# Substitutions in a minibinder against mannosyl-3-phosphoglycerate phosphatase

The target is mannosyl-3-phosphoglycerate phosphatase from Alphaproteobacteria.

Target sequence: MIAVFTDLDGTLLDHHTYRFDAALPAIGLLRERSIPLILASSKTEAEMRPIANALGLDTPMIVENGAGIARFGDDSVNDAPVYARIRQALGSLPASLSDRFSGFGEWSVEEVSRQTGLPHENARLARQRRFSEPGLWLGSEEERHEFIALMEQEGFTAIQGGRFFTIMPHGSKADAMMRVAGAFAKARGEPVFTIALGDAPNDLAMLKAADRGIIIANPHHNPLPVTERERNGAILRSTLAGPAGWNEVMLVCLACIDAGTL

Starting binder: MTKEEKKVRKKIKKLFKELDKVVKKELKKGLIPKKQLKFFRAVGKMYLKQSKKGDISLDQLEQAYKNLKFLFNGLKKKVEEVEKANQ

In silico complex, binder last:
């Protein structure tokens, strides 16, 4: 079977308008063929659920940059939610280190809105964390390394992104994709061919891990480098940006699927 | 339209001529998926129209050629596989 994994902002969603209408022809063809479409994003489940509903998707969602997977398995049988365990780990630190981190759990919805630049309603959804804690590191580099080591002892990693220093379980969008694909393979009793779409450097690991990667053109970033996987056809690149590019190259892949040449 | 753009447009048109030769030989045998042929022509026509209107850059047009070439090579391989199976 085939499964499609896609990033949202700048990939499936228009960078400016957040619309996906240009991708609907290819999405409709995926639905006709019973090919699952899995959303994979830095967004929370609360942020992604309206998008998934608007697309008519009931598939798993890779949320919070791969820290977790929503609508997936029996994760509800865990003794404690991952986010609560992160907050407990923070609370167990010496005050000299815990005071150097300020995250979404310390912030009101208004403060999350201010720190992220999101409108209030979107910030409320972004604050509904299940698997990760974004925040600011306010200490020295030496203190930060000690903080990371203590978080590792609790089973978490901490990663500096563009704006936020985020505490999360080990894992990535690529790892989460492989877990979802593995579950599909087990449930179907057949191998899964993975197609992944993304537009930015933080998608590259997922694109490389997939059986077929698709780079969506993004005029707001330098083009991703040409790799050997692209030279041999394992990674494709769109000519158009956003959902138009998504539709463009997905239709190419669907033609190959229909011809048995994928 | 620049000289470089004209060269890439010629490459795309050449792919269509090569496709027409393959289709002409093999259509009578039912060896080519009709849906994929219709799709290849529709996508290629779209790219050439966008190029003529000035709606896409040279880099975009070169990428369009690469995407069409990928699709064409897959079709050609499929035809070759079916021909061997029918021997």
């Amino acid at each position: 079977m085939i499964a499609v994994f896609t990033d949202l902002d700048g990939t499936l969603l228009d960078h400016h308008t957040y619309r996906f209408d240009a991708a609907l022809p290819a999405i409709g063809l995926l639905r006709e063929r019973s090919i699952p479409l899995i959303l994979a994003s830095s967004k929370t489940e609360a942020e992604m659920r309206p998008i998934a509903n608007a697309l008519g998707l009931d598939t798993p969602m890779i949320v919070e940059n791969g820290a977790g997977i929503a609508r997936f398995g029996d994760d509800s049988v865990n003794d404690a939610p991952v986010y609560a365990r992160i907050r407990q780990a923070l609370g167990s630190l010496p005050a000299s280190l815990s005071d150097r981190f300020s995250g979404f759990g310390e912030w009101s919805v208004e403060e999350v809105s201010r720190q992220t630049g999101l409108p209030h309603e979107n910030a409320r959804l972004a604050r509904q964390r299940r698997f990760s804690e974004p925040g600011l590191w306010l200490g020295s580099e030496e203190e930060r390394h000690e903080f990371i080591a203590l978080m590792e002892q609790e089973g978490f990693t901490a990663i500096q992104g563009g704006r936020f220093f985020t505490i999360m379980p080990h894992g990535s969008k690529a790892d989460a994709m492989m877990r979802v694909a593995g579950a599909f393979a087990k449930a179907r009793g057949e191998p899964v061919f993975t197609i992944a779409l993304g537009d930015a450097p933080n998608d590259l690991a997922m694109l490389k891990a997939a059986d077929r990667g698709i780079i969506i053109a993004n005029p707001h970033h330098n083009p991703l480098p040409v790799t050997e996987r692209e030279r041999n056809g394992a990674i494709l690149r769109s000519t158009l940006a956003g959902p138009a590019g998504w539709n463009e190259v997905m239709l190419v892949c669907l033609a190959c699927i229909d011809a048995g040449t994928l | 339209m620049t000289k470089e753009e004209k060269k890439v447009r010629k490459k795309i048109k050449k792919l269509f001529k090569e496709l027409d030769k393959v289709v002409k030989k093999e259509l009578k045998k039912g060896l080519i998926p009709k849906k994929q042929l219709k799709f290849f022509r529709a996508v290629g026509k779209m790219y050439l129209k966008q190029s003529k209107k000035g709606d896409i850059s040279l880099d975009q047009l070169e990428q369009a050629y690469k995407n069409l070439k990928f699709l064409f090579n897959g079709l050609k391989k499929k035809v070759e596989e079916v021909e061997k199976a029918n021997q």

All structures and outcomes here are computed predictions, with no binding measurements behind them.

## K35E, F39L and N67A

Q: The template, meaning the best design so far, is initially the starting binder. How do K35E, F39L and N67A affect it?

A: Predicted affinity falls steeply, and the mutant cannot be placed reliably. In the template, binder Lys35 lies near the like-charged target Arg33, Phe39 rests on target Ala255, and Asn67 hydrogen-bonds to the target's Arg237 backbone. Glutamate should ease the repulsion, but leucine is smaller and alanine cannot make that bond. Their effects cannot be separated.

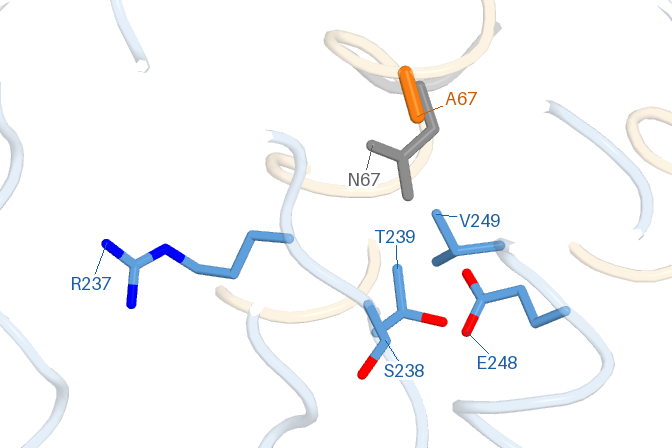
N67A on the template's pose, near target Arg237 and Glu248, with the old side chain gray, the new one orange and target residues blue. Throughout, dashed lines are the polar contacts of just the one model drawn; the text counts only contacts that most of the models share.

## Y47K

Q: What does Y47K do in the binder's second helix?

A: Predicted affinity decreases, leaving the pose uncertain. Tyr47 touches target Thr239 and hydrogen-bonds to Glu248. Lysine could pair with that glutamate, but apparently a flexible, charged chain is a poor replacement for the ring.

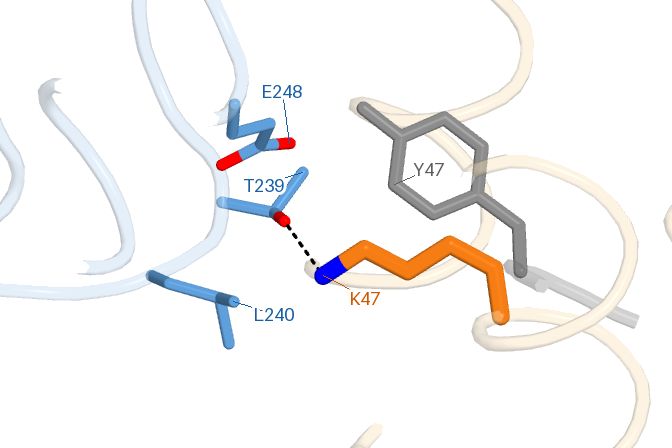
Y47K beside target Thr239, Leu240 and Glu248.

## F70Y

Q: How much does the hydroxyl added by F70Y matter?

A: It is computed to be strongly unfavorable, and no dependable pose emerges. Phe70, in the binder's third helix, nestles against target Arg212, Gly233, Leu236 and Cys256. This site may have neither room nor a partner for a polar group.

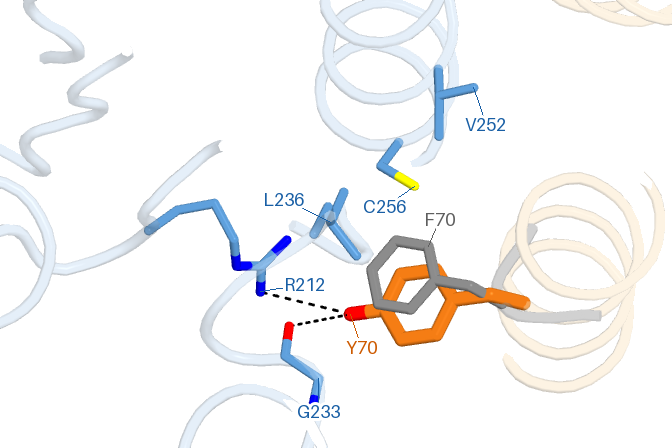
F70Y among target Arg212, Gly233, Leu236 and Cys256.

## N67W

Q: What happens with N67W?

A: Predicted affinity falls sharply, with no clear binding position. Tryptophan is probably too bulky to reproduce the close hydrogen bond from binder Asn67 to the target's Arg237 backbone.

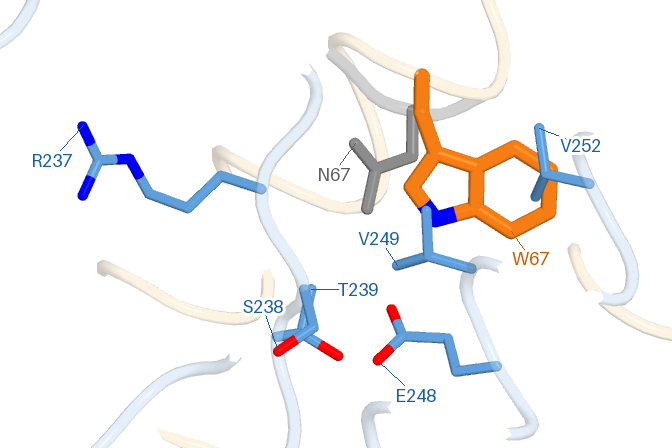
N67W on the template's pose, near target Arg237, Thr239 and Glu248.

## K28R, Q50L and Y65F

Q: How does a mutant with K28R, Q50L and Y65F compare?

A: Predicted affinity rises, making this the new template. Binder Gln50 only grazes target Leu240, whereas Leu50 packs against it, a natural hydrophobic pairing. Binder Ala64 also gains a backbone hydrogen bond to target Thr239, while Gln63 stops touching that residue. Positions 28 and 65 make no lasting contact, so Leu50 is a plausible cause, though it is not tested alone.

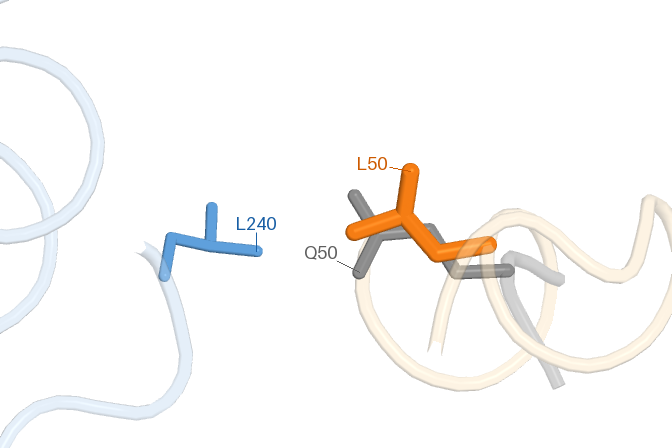
Q50L next to target Leu240.

## A64G

Q: What follows when A64G removes a methyl group from the third helix?

A: Predicted affinity increases, and Gly64 joins the template. Both alanine and glycine hydrogen-bond through their backbone to target Thr239. Glycine might allow a closer fit, but the unchanged contacts do not explain the gain.

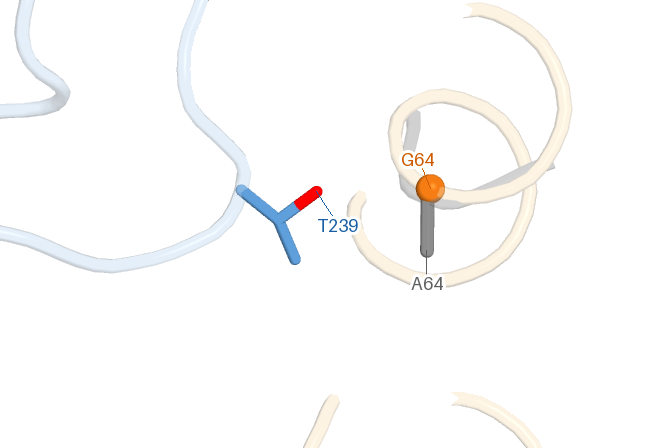
A64G next to target Thr239.

## F39Y and E81Y

Q: What comes of two tyrosines, F39Y and E81Y?

A: The pair is computed to be unfavorable. Binder Phe39 now lies on target Leu251, Val252 and Ala255; Tyr39 keeps Ala255 but trades the others for Leu29. Binder Met46 picks up target Leu240 and Glu248, and position 81 has no consistent contact. The hydroxyl at 39 may suit this nonpolar patch poorly, though neither substitution is isolated.

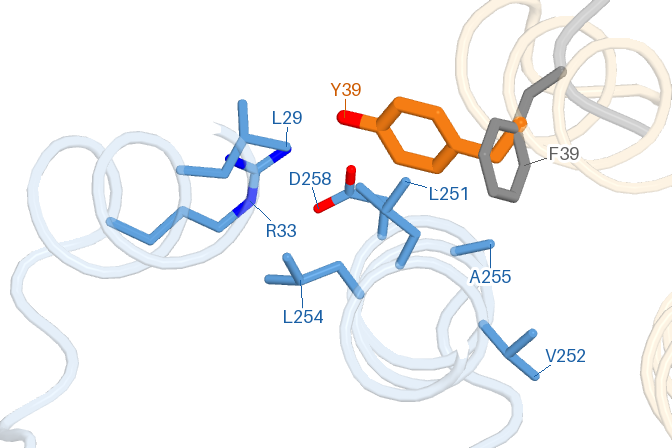
F39Y among target Leu29, Leu251, Val252 and Ala255.

## Q63K

Q: What is the effect of Q63K in the third helix?

A: There is a large decrease in predicted affinity, and the pose becomes unreliable. Binder Gln63 lies along target Arg237 and hydrogen-bonds to its backbone. Lysine would bring a positive charge near the arginine's own, so repulsion is a likely reason.

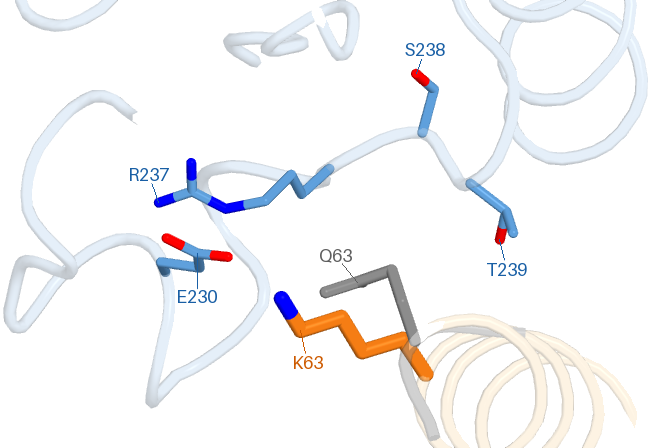
Q63K near target Glu230, Arg237 and Thr239.

## Q63Y

Q: And Q63Y at the same position?

A: Predicted affinity rises, and the template takes Tyr63. The uncharged ring keeps the packing on target Arg237, although the hydrogen bond goes. Elsewhere, binder Gln36 bonds to the target's Ala255 backbone and Phe70 reaches target Leu262, while Gln60 loses its packing on Thr239. The gain may reflect this wider adjustment.

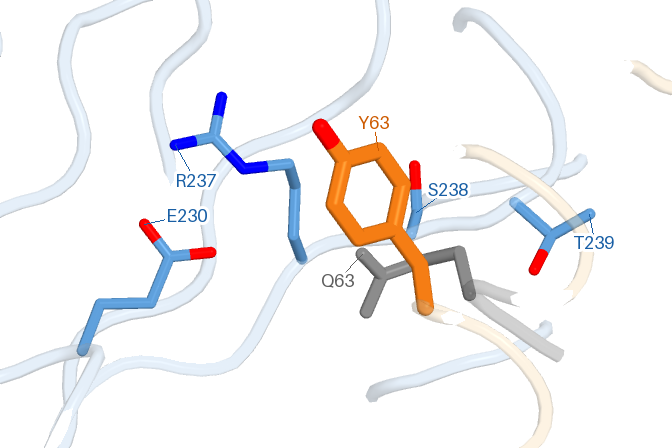
Q63Y near target Glu230, Arg237 and Thr239.

## Q36D, K78Q and E81G

Q: How do Q36D, K78Q and E81G fare together?

A: They are computed to be highly unfavorable, without a trustworthy pose. In the template, binder Gln36 bonds to the target's Ala255 backbone, Lys78 leans on Ala259, and Glu81 brushes Thr261. Aspartate cannot donate that bond and may repel target Asp258, glutamine shortens position 78, and glycine could loosen the helix. Any of these might contribute.

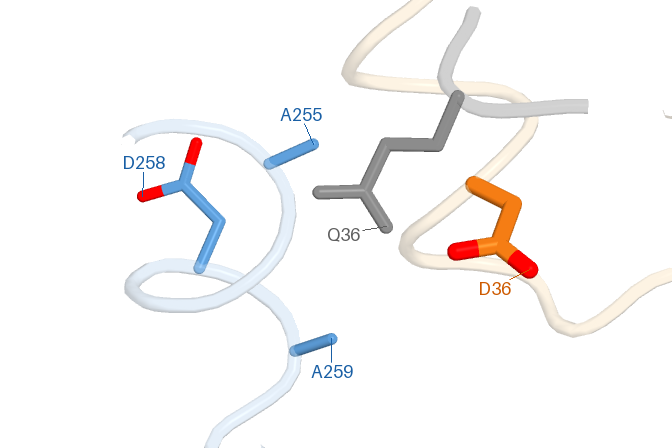
Q36D beside target Ala255, Asp258 and Ala259.

## K17N and Y63Q

Q: What if K17N accompanies the reversal Y63Q?

A: Predicted affinity increases, and both are carried forward. Gln63 restores the hydrogen bond to the target's Arg237 backbone. Binder Gln36 moves its bond from target Ala255 to the Asp258 backbone, Phe39 exchanges Val252 for Leu29, and Tyr47 leaves Thr239. Only Asn17 distinguishes this mutant from the earlier Gln63 template, yet it makes no stable target contact, so any effect is presumably indirect.

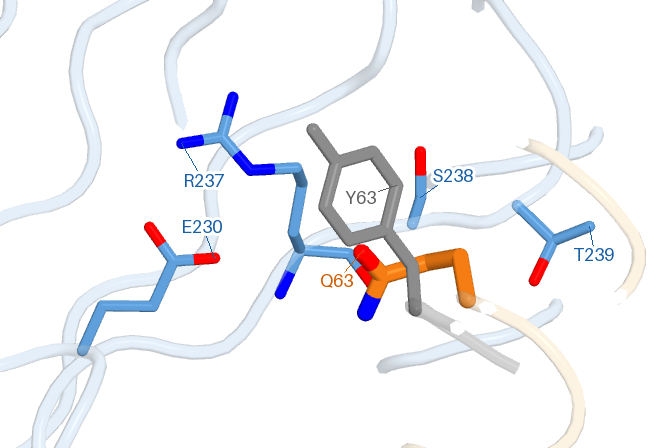
Y63Q near target Glu230, Arg237 and Thr239.

## Y47I

Q: What does Y47I change?

A: Predicted affinity holds about level, so the template stays. Binder Tyr47 bonds to target Glu248 and packs against it and Val252; isoleucine merely skims Val252. Binder Gly64 loses its bond too, but Leu50, Gln63 and Phe70 gain contacts with target Glu248, Thr239 and Cys256, respectively, perhaps compensating. The tyrosine's hydrogen bond appears dispensable here.

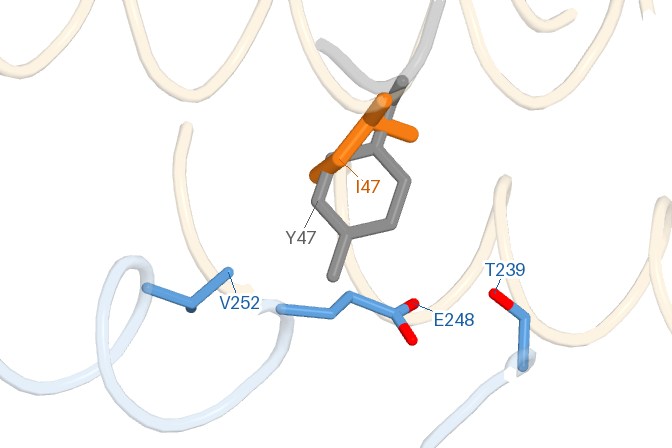
Y47I beside target Thr239, Glu248 and Val252.

## Q36T and V43D

Q: What do Q36T and V43D do to the second helix's interface?

A: Predicted affinity barely moves, and neither is kept. Binder Thr36 touches target Asp258 and Ala259 without glutamine's hydrogen bond. Val43 contacts target Leu251 and Val252, while Asp43 retains only Leu251. The contacts do not explain why a charge is tolerated on this hydrophobic surface.

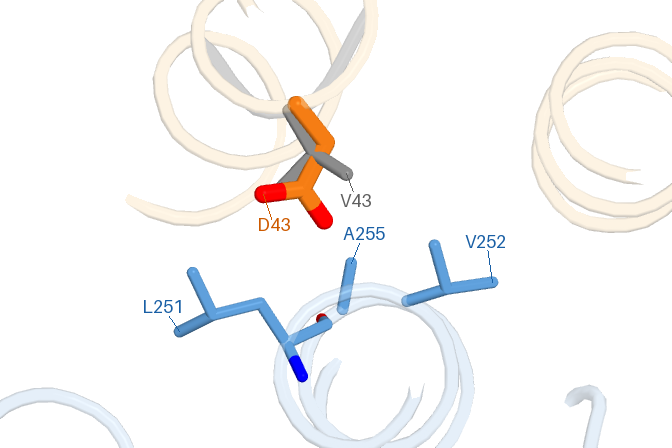
V43D beside target Leu251, Val252 and Ala255.

## Q60G

Q: What happens when Q60G removes a side chain from the third helix?

A: The mutant is computed to be roughly neutral and is not adopted. Binder Gln60 packs on target Thr239 and bonds to its backbone, whereas glycine hardly reaches it. Gly64's bond also disappears, but binder Gln63 gains contact with Thr239, possibly offsetting the losses.

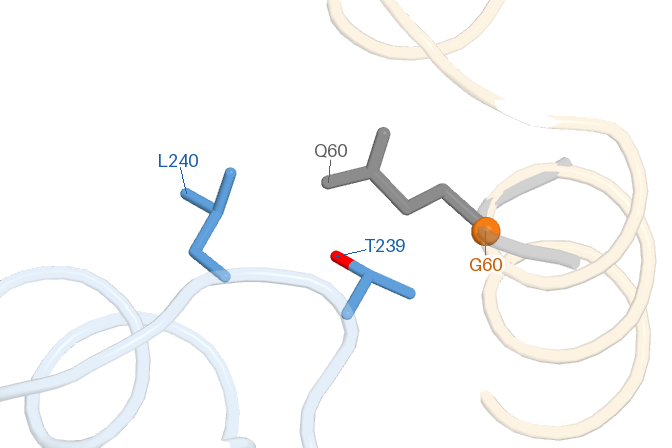
Q60G near target Thr239 and Leu240.

## Q60K, F70E and E81W

Q: How does the template respond to Q60K, F70E and E81W?

A: Predicted affinity falls a long way, and no credible pose remains. Binder Phe70 sits among target Arg212, Leu236, Val252 and Leu262, where glutamate would put a charge in mostly nonpolar surroundings. That is the likeliest cause, but Lys60 also replaces a hydrogen-bonding partner of target Thr239, and Trp81 adds bulk near Thr261.

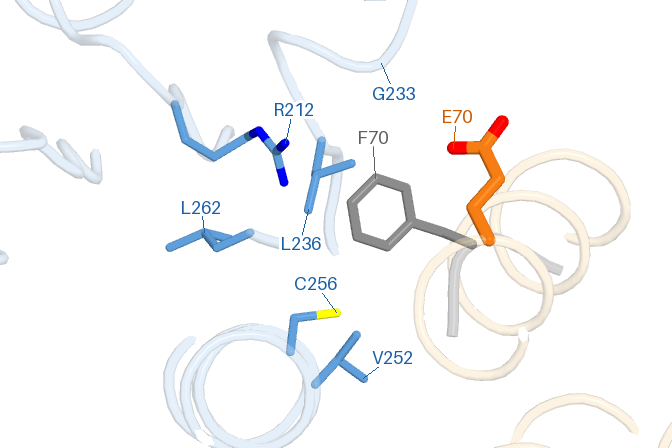
F70E among target Arg212, Leu236, Val252 and Leu262.

## R28K, G54D and K78R

Q: What results from R28K, G54D and K78R?

A: Predicted affinity is essentially unchanged, and the template stands. Binder positions 28 and 54 form no persistent target contact. Arg78 keeps lysine's packing on target Ala259 but not its hydrogen bond, and binder Gln63 gains contact with Thr239. Either long, basic side chain seems acceptable at 78.

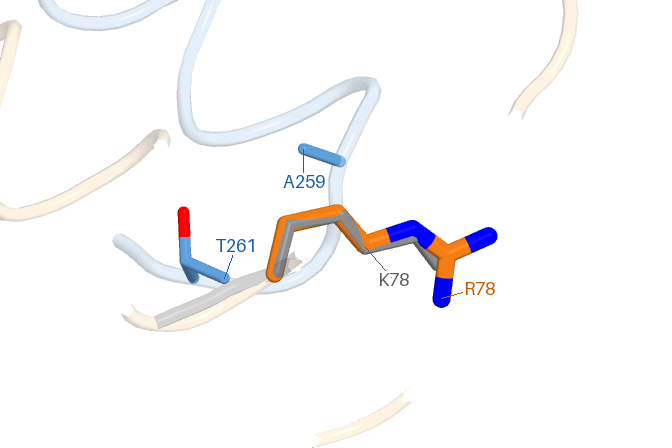
K78R beside target Ala259 and Thr261.

## What this target wants from a binder

The best design carries K17N, K28R, Q50L, A64G and Y65F. It has a confidently modelled interface and much higher predicted affinity than the start.

Final binder: MTKEEKKVRKKIKKLFNELDKVVKKELRKGLIPKKQLKFFRAVGKMYLKLSKKGDISLDQLEQGFKNLKFLFNGLKKKVEEVEKANQ

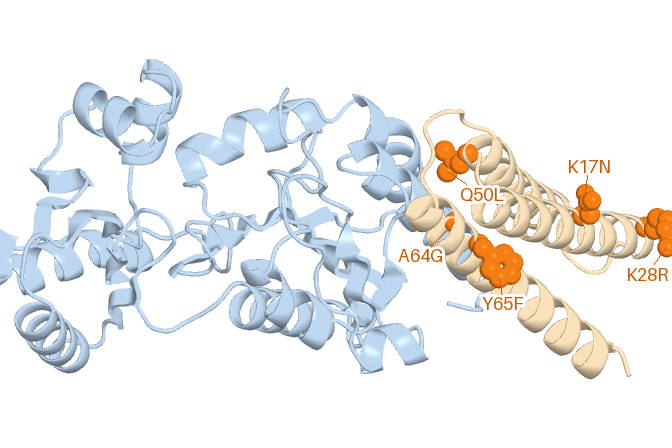
The final complex, with the target pale blue, the binder pale orange and side chains that differ from the start as orange spheres.

The predictions favor two binder helices presenting nonpolar side chains to the target's Glu248–Ala259 helix and its surroundings. Phe70 has the clearest support, against target Leu236, Val252 and Leu262. Phe39, Phe40, Val43 and Leu71 extend that surface, and Leu50 meets target Leu240. Position 47 accepts tyrosine or isoleucine.

Along target Arg237–Thr239, they favor a compact hydrogen-bonding Asn67, a tiny Gly64, and uncharged glutamine or tyrosine at 63. Binder Gln36, Gln60 and Lys78 bond to the target's backbone, but each bond can be lost with little predicted change.

The computed results argue against tyrosine at 70, tryptophan at 67, and lysine at 47 or 63. Glutamate at 70, tyrosine at 39 and aspartate at 36 are also suspect, though each appears only alongside other substitutions.